The target is the bacterial copper chaperone CopZ.

Target sequence: MMANVVLQLEPLTCPSCIKKIEIALGKEPGVRKARILFNTSKAKVEYDEKKVDIDQLVEKISKLGYAVLSQKQT

Starting nanobody, numbered sequentially along the chain: EVQLVESGGGLVQPGGSLTLSCAASGSLAALDVAAWYRQAPGKKRELVAGIANDLRATYMDSVKGRFTISRDNAKNSVYLQMNSLRAEDTAVYYCAARNGEEPKYPYWGQGTLVTVSS

Here is the predicted structure of the unmutated complex.
């Protein structure tokens, strides 16, 4: 039911970008936890597969203007 | 305003290497992220690699370990070293640049063709 994904993003350049992405992901129904790793430019997301899928998470990040290069579900 | 011009594309055999260059007409140092995109015929444009002003770089999975992005702000240039080339790397490669929080990349080159074929 709960799943985890790591999304590789383009290089992040500022702390406000981190908060912007984390807030946007946290507002998505089904997302339990979202954490942005600045130095590696990765998003770690725990989410409910019944409520949201990885493509929706990627689309939300893309609408903020950040490119996602890959995803790895764990 | 920044103008970007790519060079270095060409025909290469599988396993070969090419170095792509991107010359910026304005100050590259003023742009937080530079990147290489590529687009193969009939496919969507995809981000290959990006590099920040502090030289942190990220890569798509299929090129990791084979491609290296770099930037030289003193020369206003961005590079993509492509090693161990494969047929699936065939595409038009585009240089792009942006400031940190701007939506998408506002500055793009016209592209350089890389063909990997026997």
């Amino acid at each position: 039911m709960m799943a985890n994904v790591v999304l590789q993003l383009e290089p992040l350049t500022c702390p406000s970008c981190i908060k912007k992405i984390e807030i946007a992901l946290g507002k998505e129904p089904g997302v339990r936890k979202a954490r942005i790793l600045f130095n590696t430019s990765k998003a770690k997301v725990e989410y409910d597969e019944k409520k949201v899928d990885i493509d929706q998470l990627v689309e939300k990040i893309s609408k903020l203007g950040y490119a996602v290069l890959s995803q790895k579900q764990t | 305003e920044v103008q970007l011009v790519e060079s270095g594309g060409g025909l290469v055999q599988p396993g070969g290497s090419l170095t792509l260059s991107c010359a910026a007409s304005g100050s590259l140092a003023a742009l937080d992220v530079a990147a290489w995109y590529r687009q193969a015929p009939g496919k969507k444009r995809e981000l290959v690699a990006g590099i920040a002003n502090d030289l942190r770089a990220t890569y798509m999975d299929s090129v990791k370990g084979r491609f290296t992005i770099s930037r030289d702000n003193a020369k206003n240039s961005v590079y993509l070293q492509m090693n161990s080339l494969r047929a699936e790397d065939t595409a038009v490669y585009y240089c792009a640049a942006r400031n940190g929080e701007e939506p998408k990349y506002p500055y793009w080159g016209q592209g350089t063709l890389v063909t990997v074929s026997s």

All structures and outcomes here come from computation, and none was measured in an experiment.

What does R98K do in the nanobody's CDR3, where Arg98 has no assignable contacts because the starting design cannot be placed reliably on the target?

Result: Computed binding goes up, and this variant becomes the template, the design on which further changes are made. The nanobody now takes a defined pose in which Lys98 forms a salt bridge with the target's Glu10. Arginine is also positively charged, so the advantage probably lies in how lysine's smaller, flexible end fits the site.

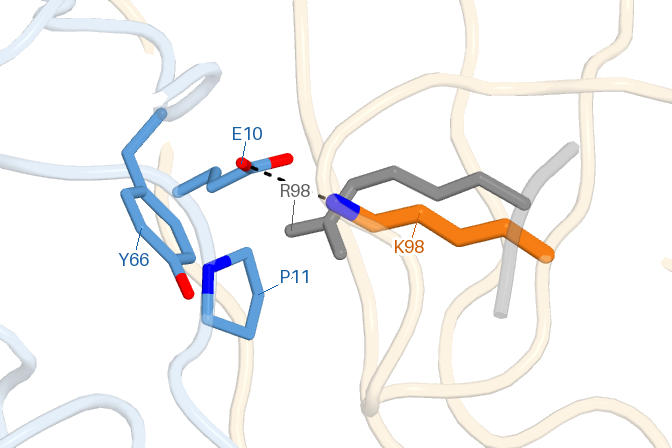
R98K beside target Glu10, Pro11 and Tyr66, with the old side chain gray, the new one orange and target residues blue. Here and below, any dashes link polar atoms that lie close in one sampled model; only those that persist from model to model count as bonds in the text.

How do I51L and Y59F fare in CDR2, where Ile51 grazes the target's Pro11 and Tyr59 grazes its Gln8 and Leu69?

Result: The variant ranks worse, and the template stays. No dependable pose remains, although both changes are chemically conservative. The faint original contacts do not explain the loss.

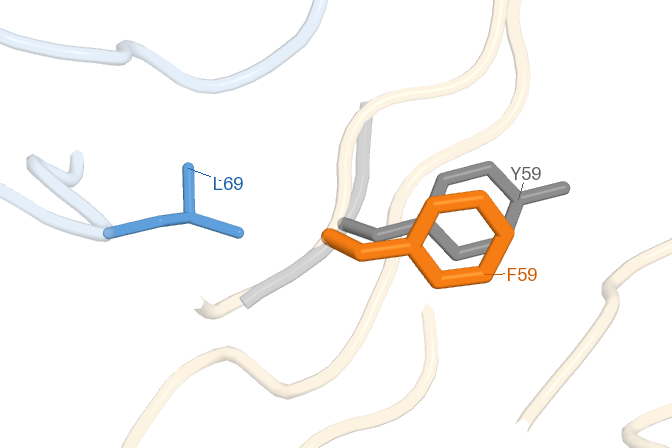
Y59F next to target Leu69.

What follows from T58A with K98H? The binder's Thr58 rests against target Gln8 and Pro11 and hydrogen-bonds to the backbone of target Leu9, while Lys98 holds the salt bridge.

Result: Predicted affinity increases, and both changes enter the template. Ala58 keeps the packing without the hydrogen bond, and His98 meets target Glu10 through a hydrogen bond. The threonine hydroxyl thus seems dispensable, but the contacts do not show why the pair helps or which change is responsible.

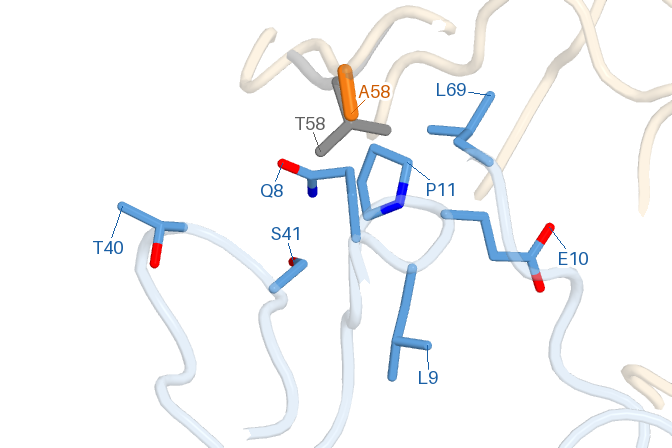
T58A among target Gln8, Leu9, Pro11 and Leu69.

What is the effect of Y59V and G100L, given that Tyr59 lightly touches target Gln8 and Leu69, and Gly100 in CDR3 just reaches target Thr13 and Cys14?

Result: The predicted effect is strongly negative, so neither change is kept. The nanobody loses its defined placement. A hydrophobic leucine may suit the surroundings of position 100 poorly, or the loop may depend on glycine's flexibility, though the valine could also contribute.

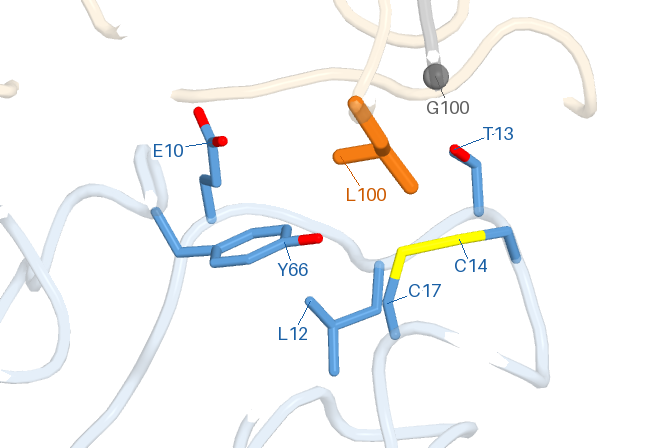
G100L laid onto the template's pose, near target Thr13, Cys14, Cys17 and Tyr66.

How does a variant with I51Y, A57L and G100M compare? The binder's Ile51 and Ala57 both skim target Pro11, and its Gly100 skims target Thr13 and Cys14.

Result: It is far inferior by the score and is dropped. No trustworthy pose emerges. All three changes add bulk where contact was marginal, which may disturb the shapes of CDR2 and CDR3, but their effects cannot be separated.

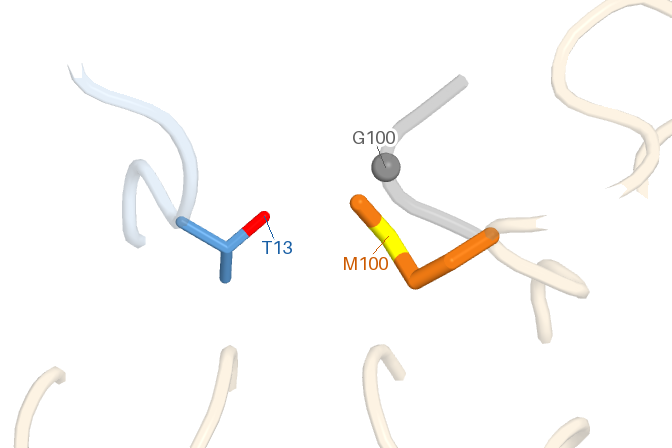
G100M laid onto the template's pose, beside target Thr13.

What happens with A58I, H98K and Y105R? In the template, Ala58 lies against target Gln8 and Pro11, His98 hydrogen-bonds to target Glu10, and Tyr105 in CDR3 has no lasting contact with the target.

Result: Computed binding goes up sharply, and all three changes join the template. Ile58 keeps alanine's contacts and also reaches target Leu69. Lys98 restores the salt bridge to Glu10 and hydrogen-bonds to the backbone of target Gly65, while Arg105 finds no regular partner. In CDR1, Asp32 gains a hydrogen bond to target Thr13, and Val33 settles against the same residue. Fuller hydrophobic packing together with a charged anchor plausibly seats the whole nanobody better, although no single change can take the credit.

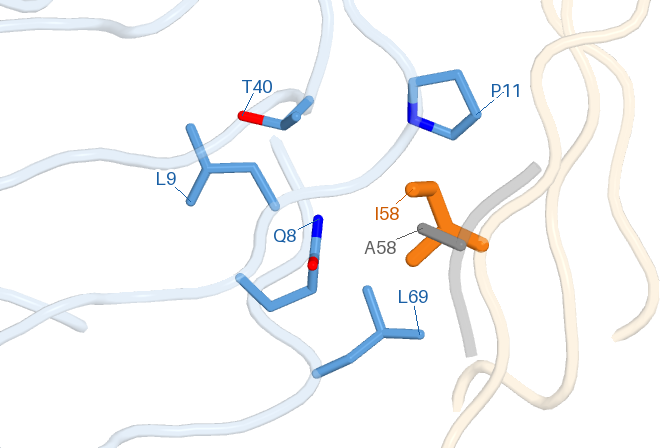
A58I with target Gln8, Pro11 and Leu69.

What do K98Q and P103N do to CDR3, where Lys98 bonds to target Glu10 and Gly65, and Pro103 sits against target Gly65 and Tyr66?

Result: Predicted affinity decreases greatly, and the template is retained. The variant has no reliable pose. Neutral glutamine cannot form a salt bridge, and asparagine lacks proline's rigid, nonpolar ring, so either change or both could loosen the loop's hold.

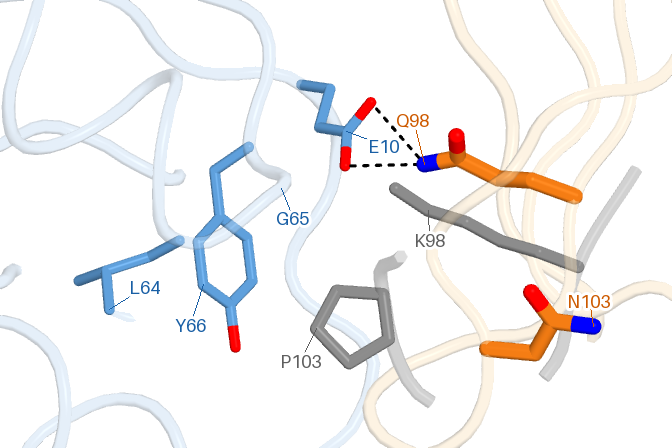
K98Q and P103N with target Glu10, Leu64, Gly65 and Tyr66.

How does E101P alone fare, replacing a CDR3 glutamate that leans on the target's Cys14?

Result: This variant ranks far worse and is set aside. Its position on the target becomes uncertain. Proline restricts the backbone and removes an amide hydrogen, so a distorted loop is a likely cause, though the loss of the glutamate side chain may matter too.

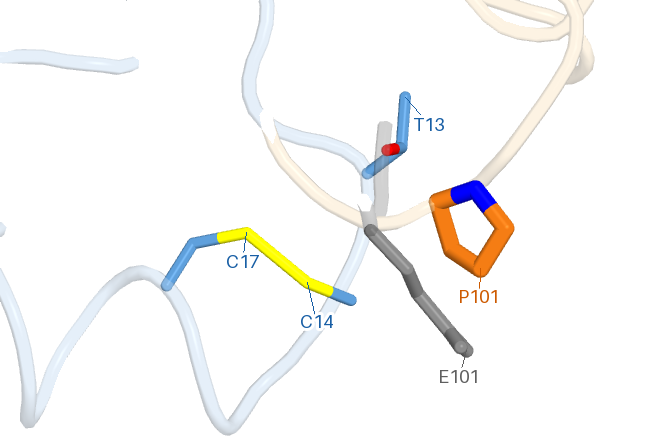
E101P near target Thr13, Cys14 and Cys17.

What comes of G50V with Y59I in CDR2, where Gly50 makes only glancing contact with target Pro11, as Tyr59 does with target Leu69?

Result: Computed binding goes down, leaving the template as it is. Val50 packs against Pro11, and Ile59 has no consistent contact, while the binder's Met60 now meets Leu69. Elsewhere, the binder's Val33, Leu47 and Arg56 lose their packing on target Thr13, Glu10 and Asn39, respectively. The local gains appear to come at the expense of the wider fit.

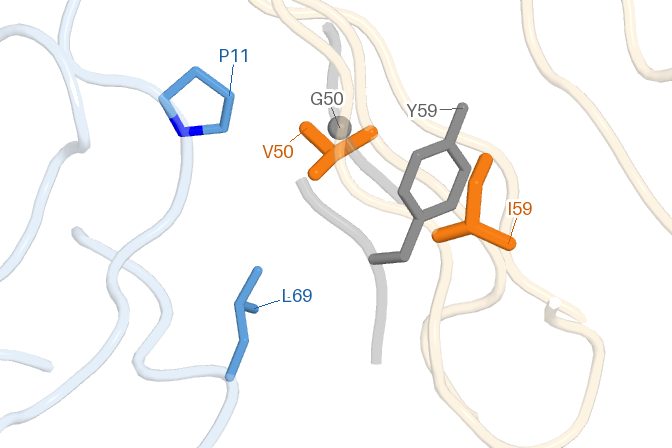
G50V and Y59I with target Pro11 and Leu69.

What does P103I do, exchanging the proline that rests on target Gly65 and Tyr66 for another nonpolar residue?

Result: The predicted effect is large and negative, so Pro103 stays. Ile103 only brushes target Lys20 and Leu64. Its neighbour Lys104 loses both a hydrogen bond to the backbone of target Lys63 and its packing against Leu64. This suggests that proline supplies a loop shape that positions the next residue, which hydrophobic character alone cannot do.

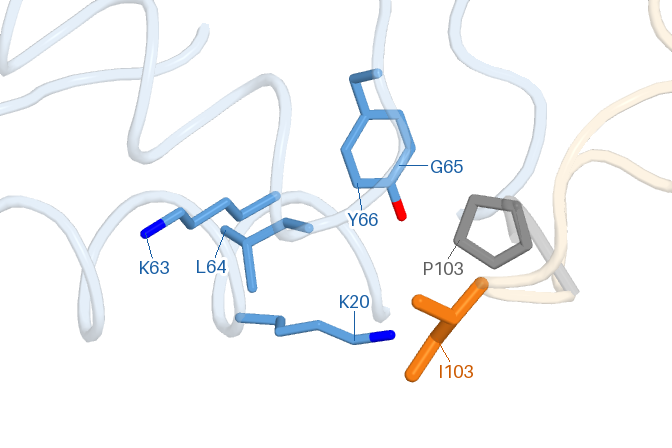
P103I among target Lys20, Lys63, Leu64, Gly65 and Tyr66.

How does the single change K98N compare, at the lysine that pairs with target Glu10 and bonds to the backbone of target Gly65?

Result: By the score it is far inferior, and the template keeps Lys98. No convincing pose is found. Asparagine is shorter and uncharged, and probably cannot replace either interaction. With nothing else altered, this variant shows how much the modelled interface depends on position 98.

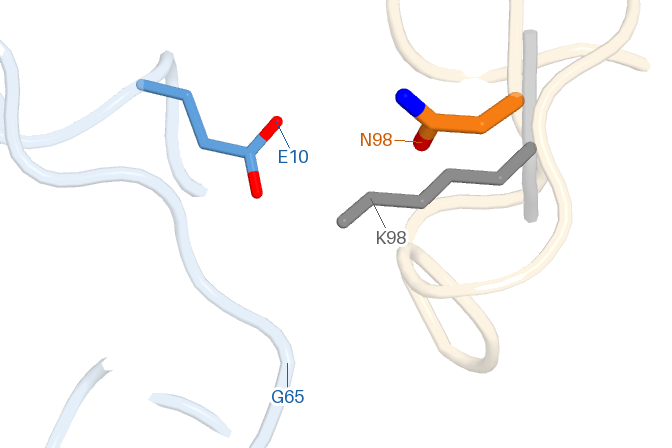
K98N beside target Glu10 and Gly65.

What is the effect of I51M and A52I, when both original CDR2 residues graze target Pro11 and Ala52 also grazes target Thr13?

Result: Predicted affinity decreases steeply, and the pair is discarded. The nanobody no longer docks in a defined way. A branched isoleucine may crowd the target loop that alanine just reaches, or methionine may alter the support for CDR2.

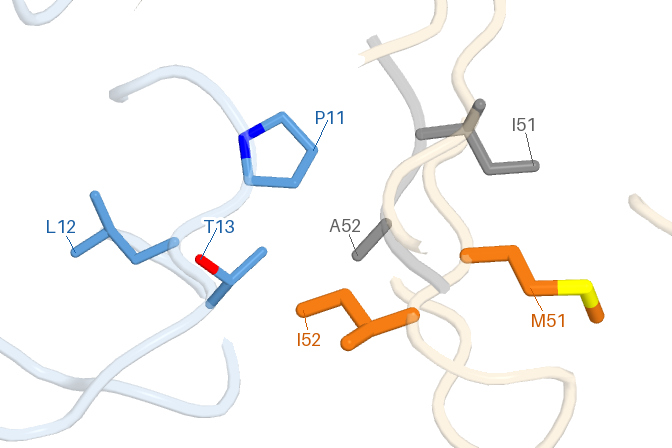
A52I and I51M near target Pro11, Leu12 and Thr13.

What happens when D32L, K98H and K104Q are combined? The binder's Asp32 packs against and hydrogen-bonds to target Thr13, Lys98 engages target Glu10 and Gly65, and Lys104 holds target Lys63 and Leu64.

Result: The variant ranks far worse and is not carried forward. The pose shifts: Leu32 has no stable contact, His98 lies on target Ala67 and Leu69, and Gln104 touches target Val58 and Val68, bonding to the latter's backbone. The binder's Val33 moves from target Thr13 to Glu10, and its Leu47 from Glu10 to Gln8. Its Tyr37 gains a hydrogen bond to the backbone of target Leu69, while Arg56 loses one to that of target Phe38. Replacing several polar anchors at once seems to let the nanobody slide into a less favorable arrangement.

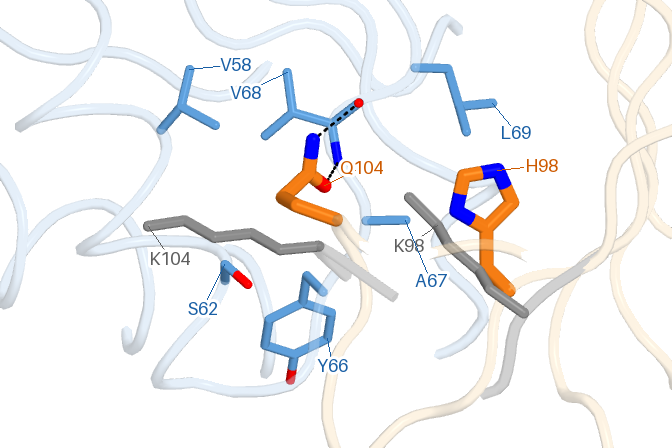
K104Q and K98H near target Val58, Ala67, Val68 and Leu69, with the old binder laid onto the new pose.

How do V33W and A52T fare, with Val33 in CDR1 packed against target Thr13 and Ala52 at the edge of target Pro11 and Thr13?

Result: Computed binding goes down a long way, and the template is unchanged. The variant cannot be placed with any certainty. Both residues grow beside the same target loop, so crowding is plausible, particularly from tryptophan, but neither change is tested alone.

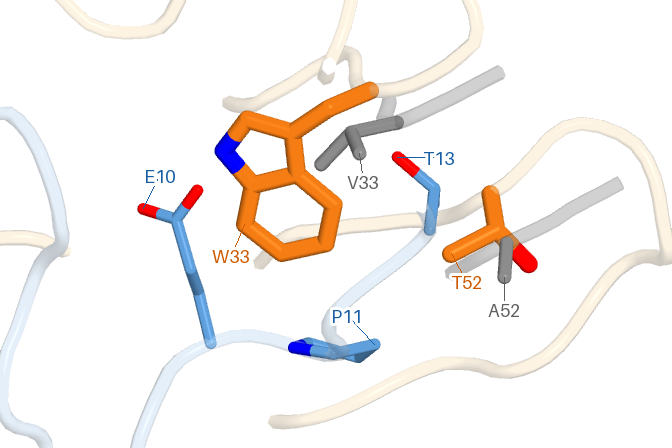
V33W and A52T with target Glu10, Pro11 and Thr13.

What does Y59M do by itself, at a tyrosine that only brushes the target's Leu69?

Result: Predicted affinity is essentially unchanged, and the template keeps Tyr59. Met59 touches Leu69 just as lightly, while the binder's Ile58 loses its packing on target Gln8. The aromatic ring at position 59 apparently contributes little that methionine cannot.

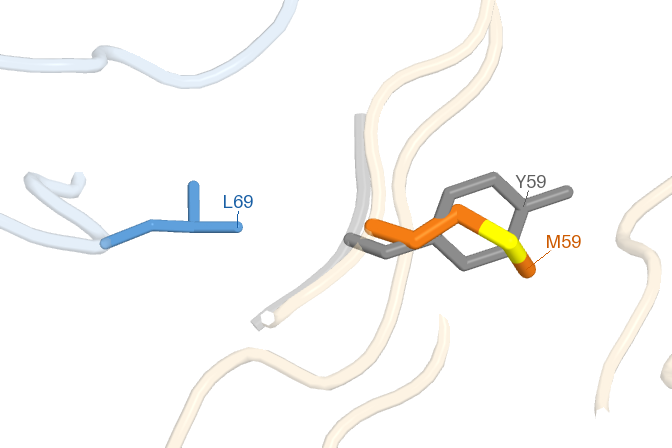
Y59M beside target Leu69.

What follows from I51S with I58T, where Ile51 skims target Pro11 and Ile58 lies against target Gln8, Pro11 and Leu69?

Result: The predicted effect is strongly negative, and both isoleucines stay. Ser51 still skims Pro11. Thr58 keeps Gln8 and Pro11 and bonds to the backbone of target Leu9, but no longer packs against Leu69. That hydrogen bond may be a poor trade for nonpolar packing, although serine at 51 could also weaken the nanobody's own structure.

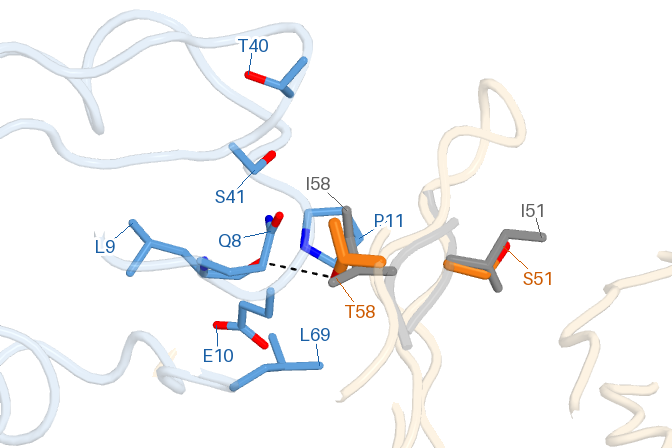
I58T and I51S among target Gln8, Leu9, Pro11 and Leu69.

How does a variant with G50M, G100Q and E101F compare? The binder's Gly50 just reaches target Pro11, Gly100 lightly touches target Thr13, Cys14, Cys17 and Tyr66, and Glu101 rests on Cys14.

Result: It is inferior by the score and is not adopted. Met50 packs against target Glu10 and Pro11, the binder's Ala52 closes on Pro11, and Phe101 keeps the contact with Cys14. Gln100 hydrogen-bonds to target Glu10 and Thr13 and to the backbone at Pro11 and Thr13. It also lies against target Leu12 and bonds through its own backbone to target Tyr66. However, the binder's Asp32 and Val33 both let go of Thr13. The new contacts may not repay the loss of CDR1's hold and the cost of burying polar groups.

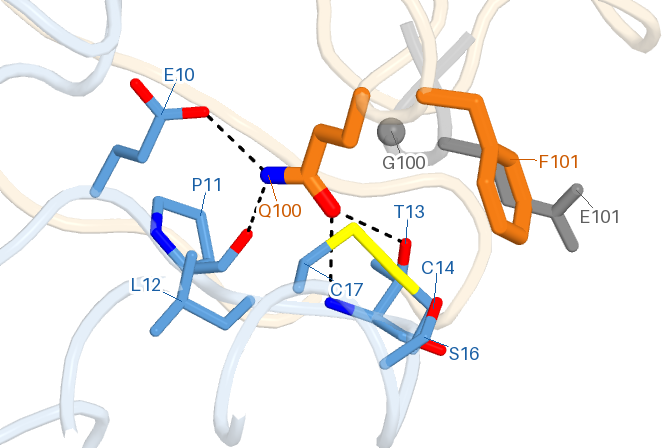
G100Q and E101F along target residues Glu10 to Cys14, with Ser16 and Cys17.

Which design ranks best overall? It is the template carrying T58I, R98K and Y105R relative to the start. It ranks far better than the starting nanobody, and its interface is predicted with confidence.

Final sequence: EVQLVESGGGLVQPGGSLTLSCAASGSLAALDVAAWYRQAPGKKRELVAGIANDLRAIYMDSVKGRFTISRDNAKNSVYLQMNSLRAEDTAVYYCAAKNGEEPKRPYWGQGTLVTVSS

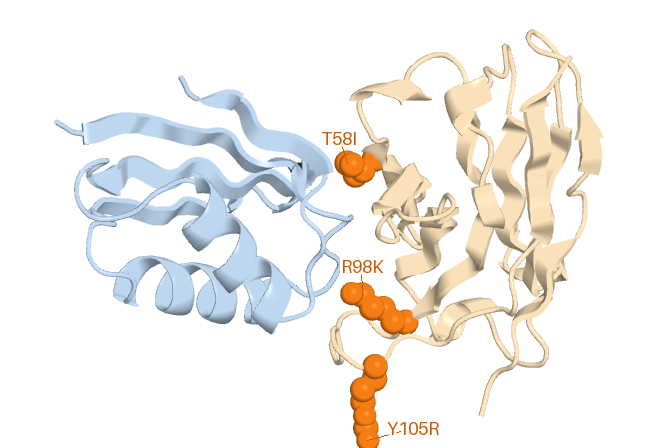
The whole final complex, with the target pale blue, the binder pale orange and the side chains that differ from the start as orange spheres.

What does this target want from a binder? The predictions favor lysine at binder position 98, where it can pair with target Glu10 and reach the backbone of Gly65. Arginine and asparagine each do worse in direct comparisons, while histidine is workable in one combination. They also favor proline at 103 against target Gly65 and Tyr66, followed by Lys104 on target Lys63 and Leu64. At 58 they favor a nonpolar side chain such as isoleucine, spanning target Gln8, Pro11 and Leu69, though that evidence comes from combined changes.

The rest of the modelled interface rests on the binder's polar Asp32 and compact Val33 at target Thr13, and on Glu101 at target Cys14. Framework Leu47 covers target Glu10, Ala67 and Leu69, while Arg56 in CDR2 bonds to the backbone of target Leu12 and Phe38 and packs against Asn39. Binder position 59 accepts methionine, and the contribution of Arg105 is unresolved.

The predictions argue against proline at 101, replacing Pro103 and removing several polar anchors together. Every variant that alters the binder's Ile51 or enlarges its positions 33, 50, 52, 57 or 100 also ranks worse, though none of these changes is made alone. Extra contacts bring no predicted gain in the variants that give up the hold of CDR1 on target Thr13.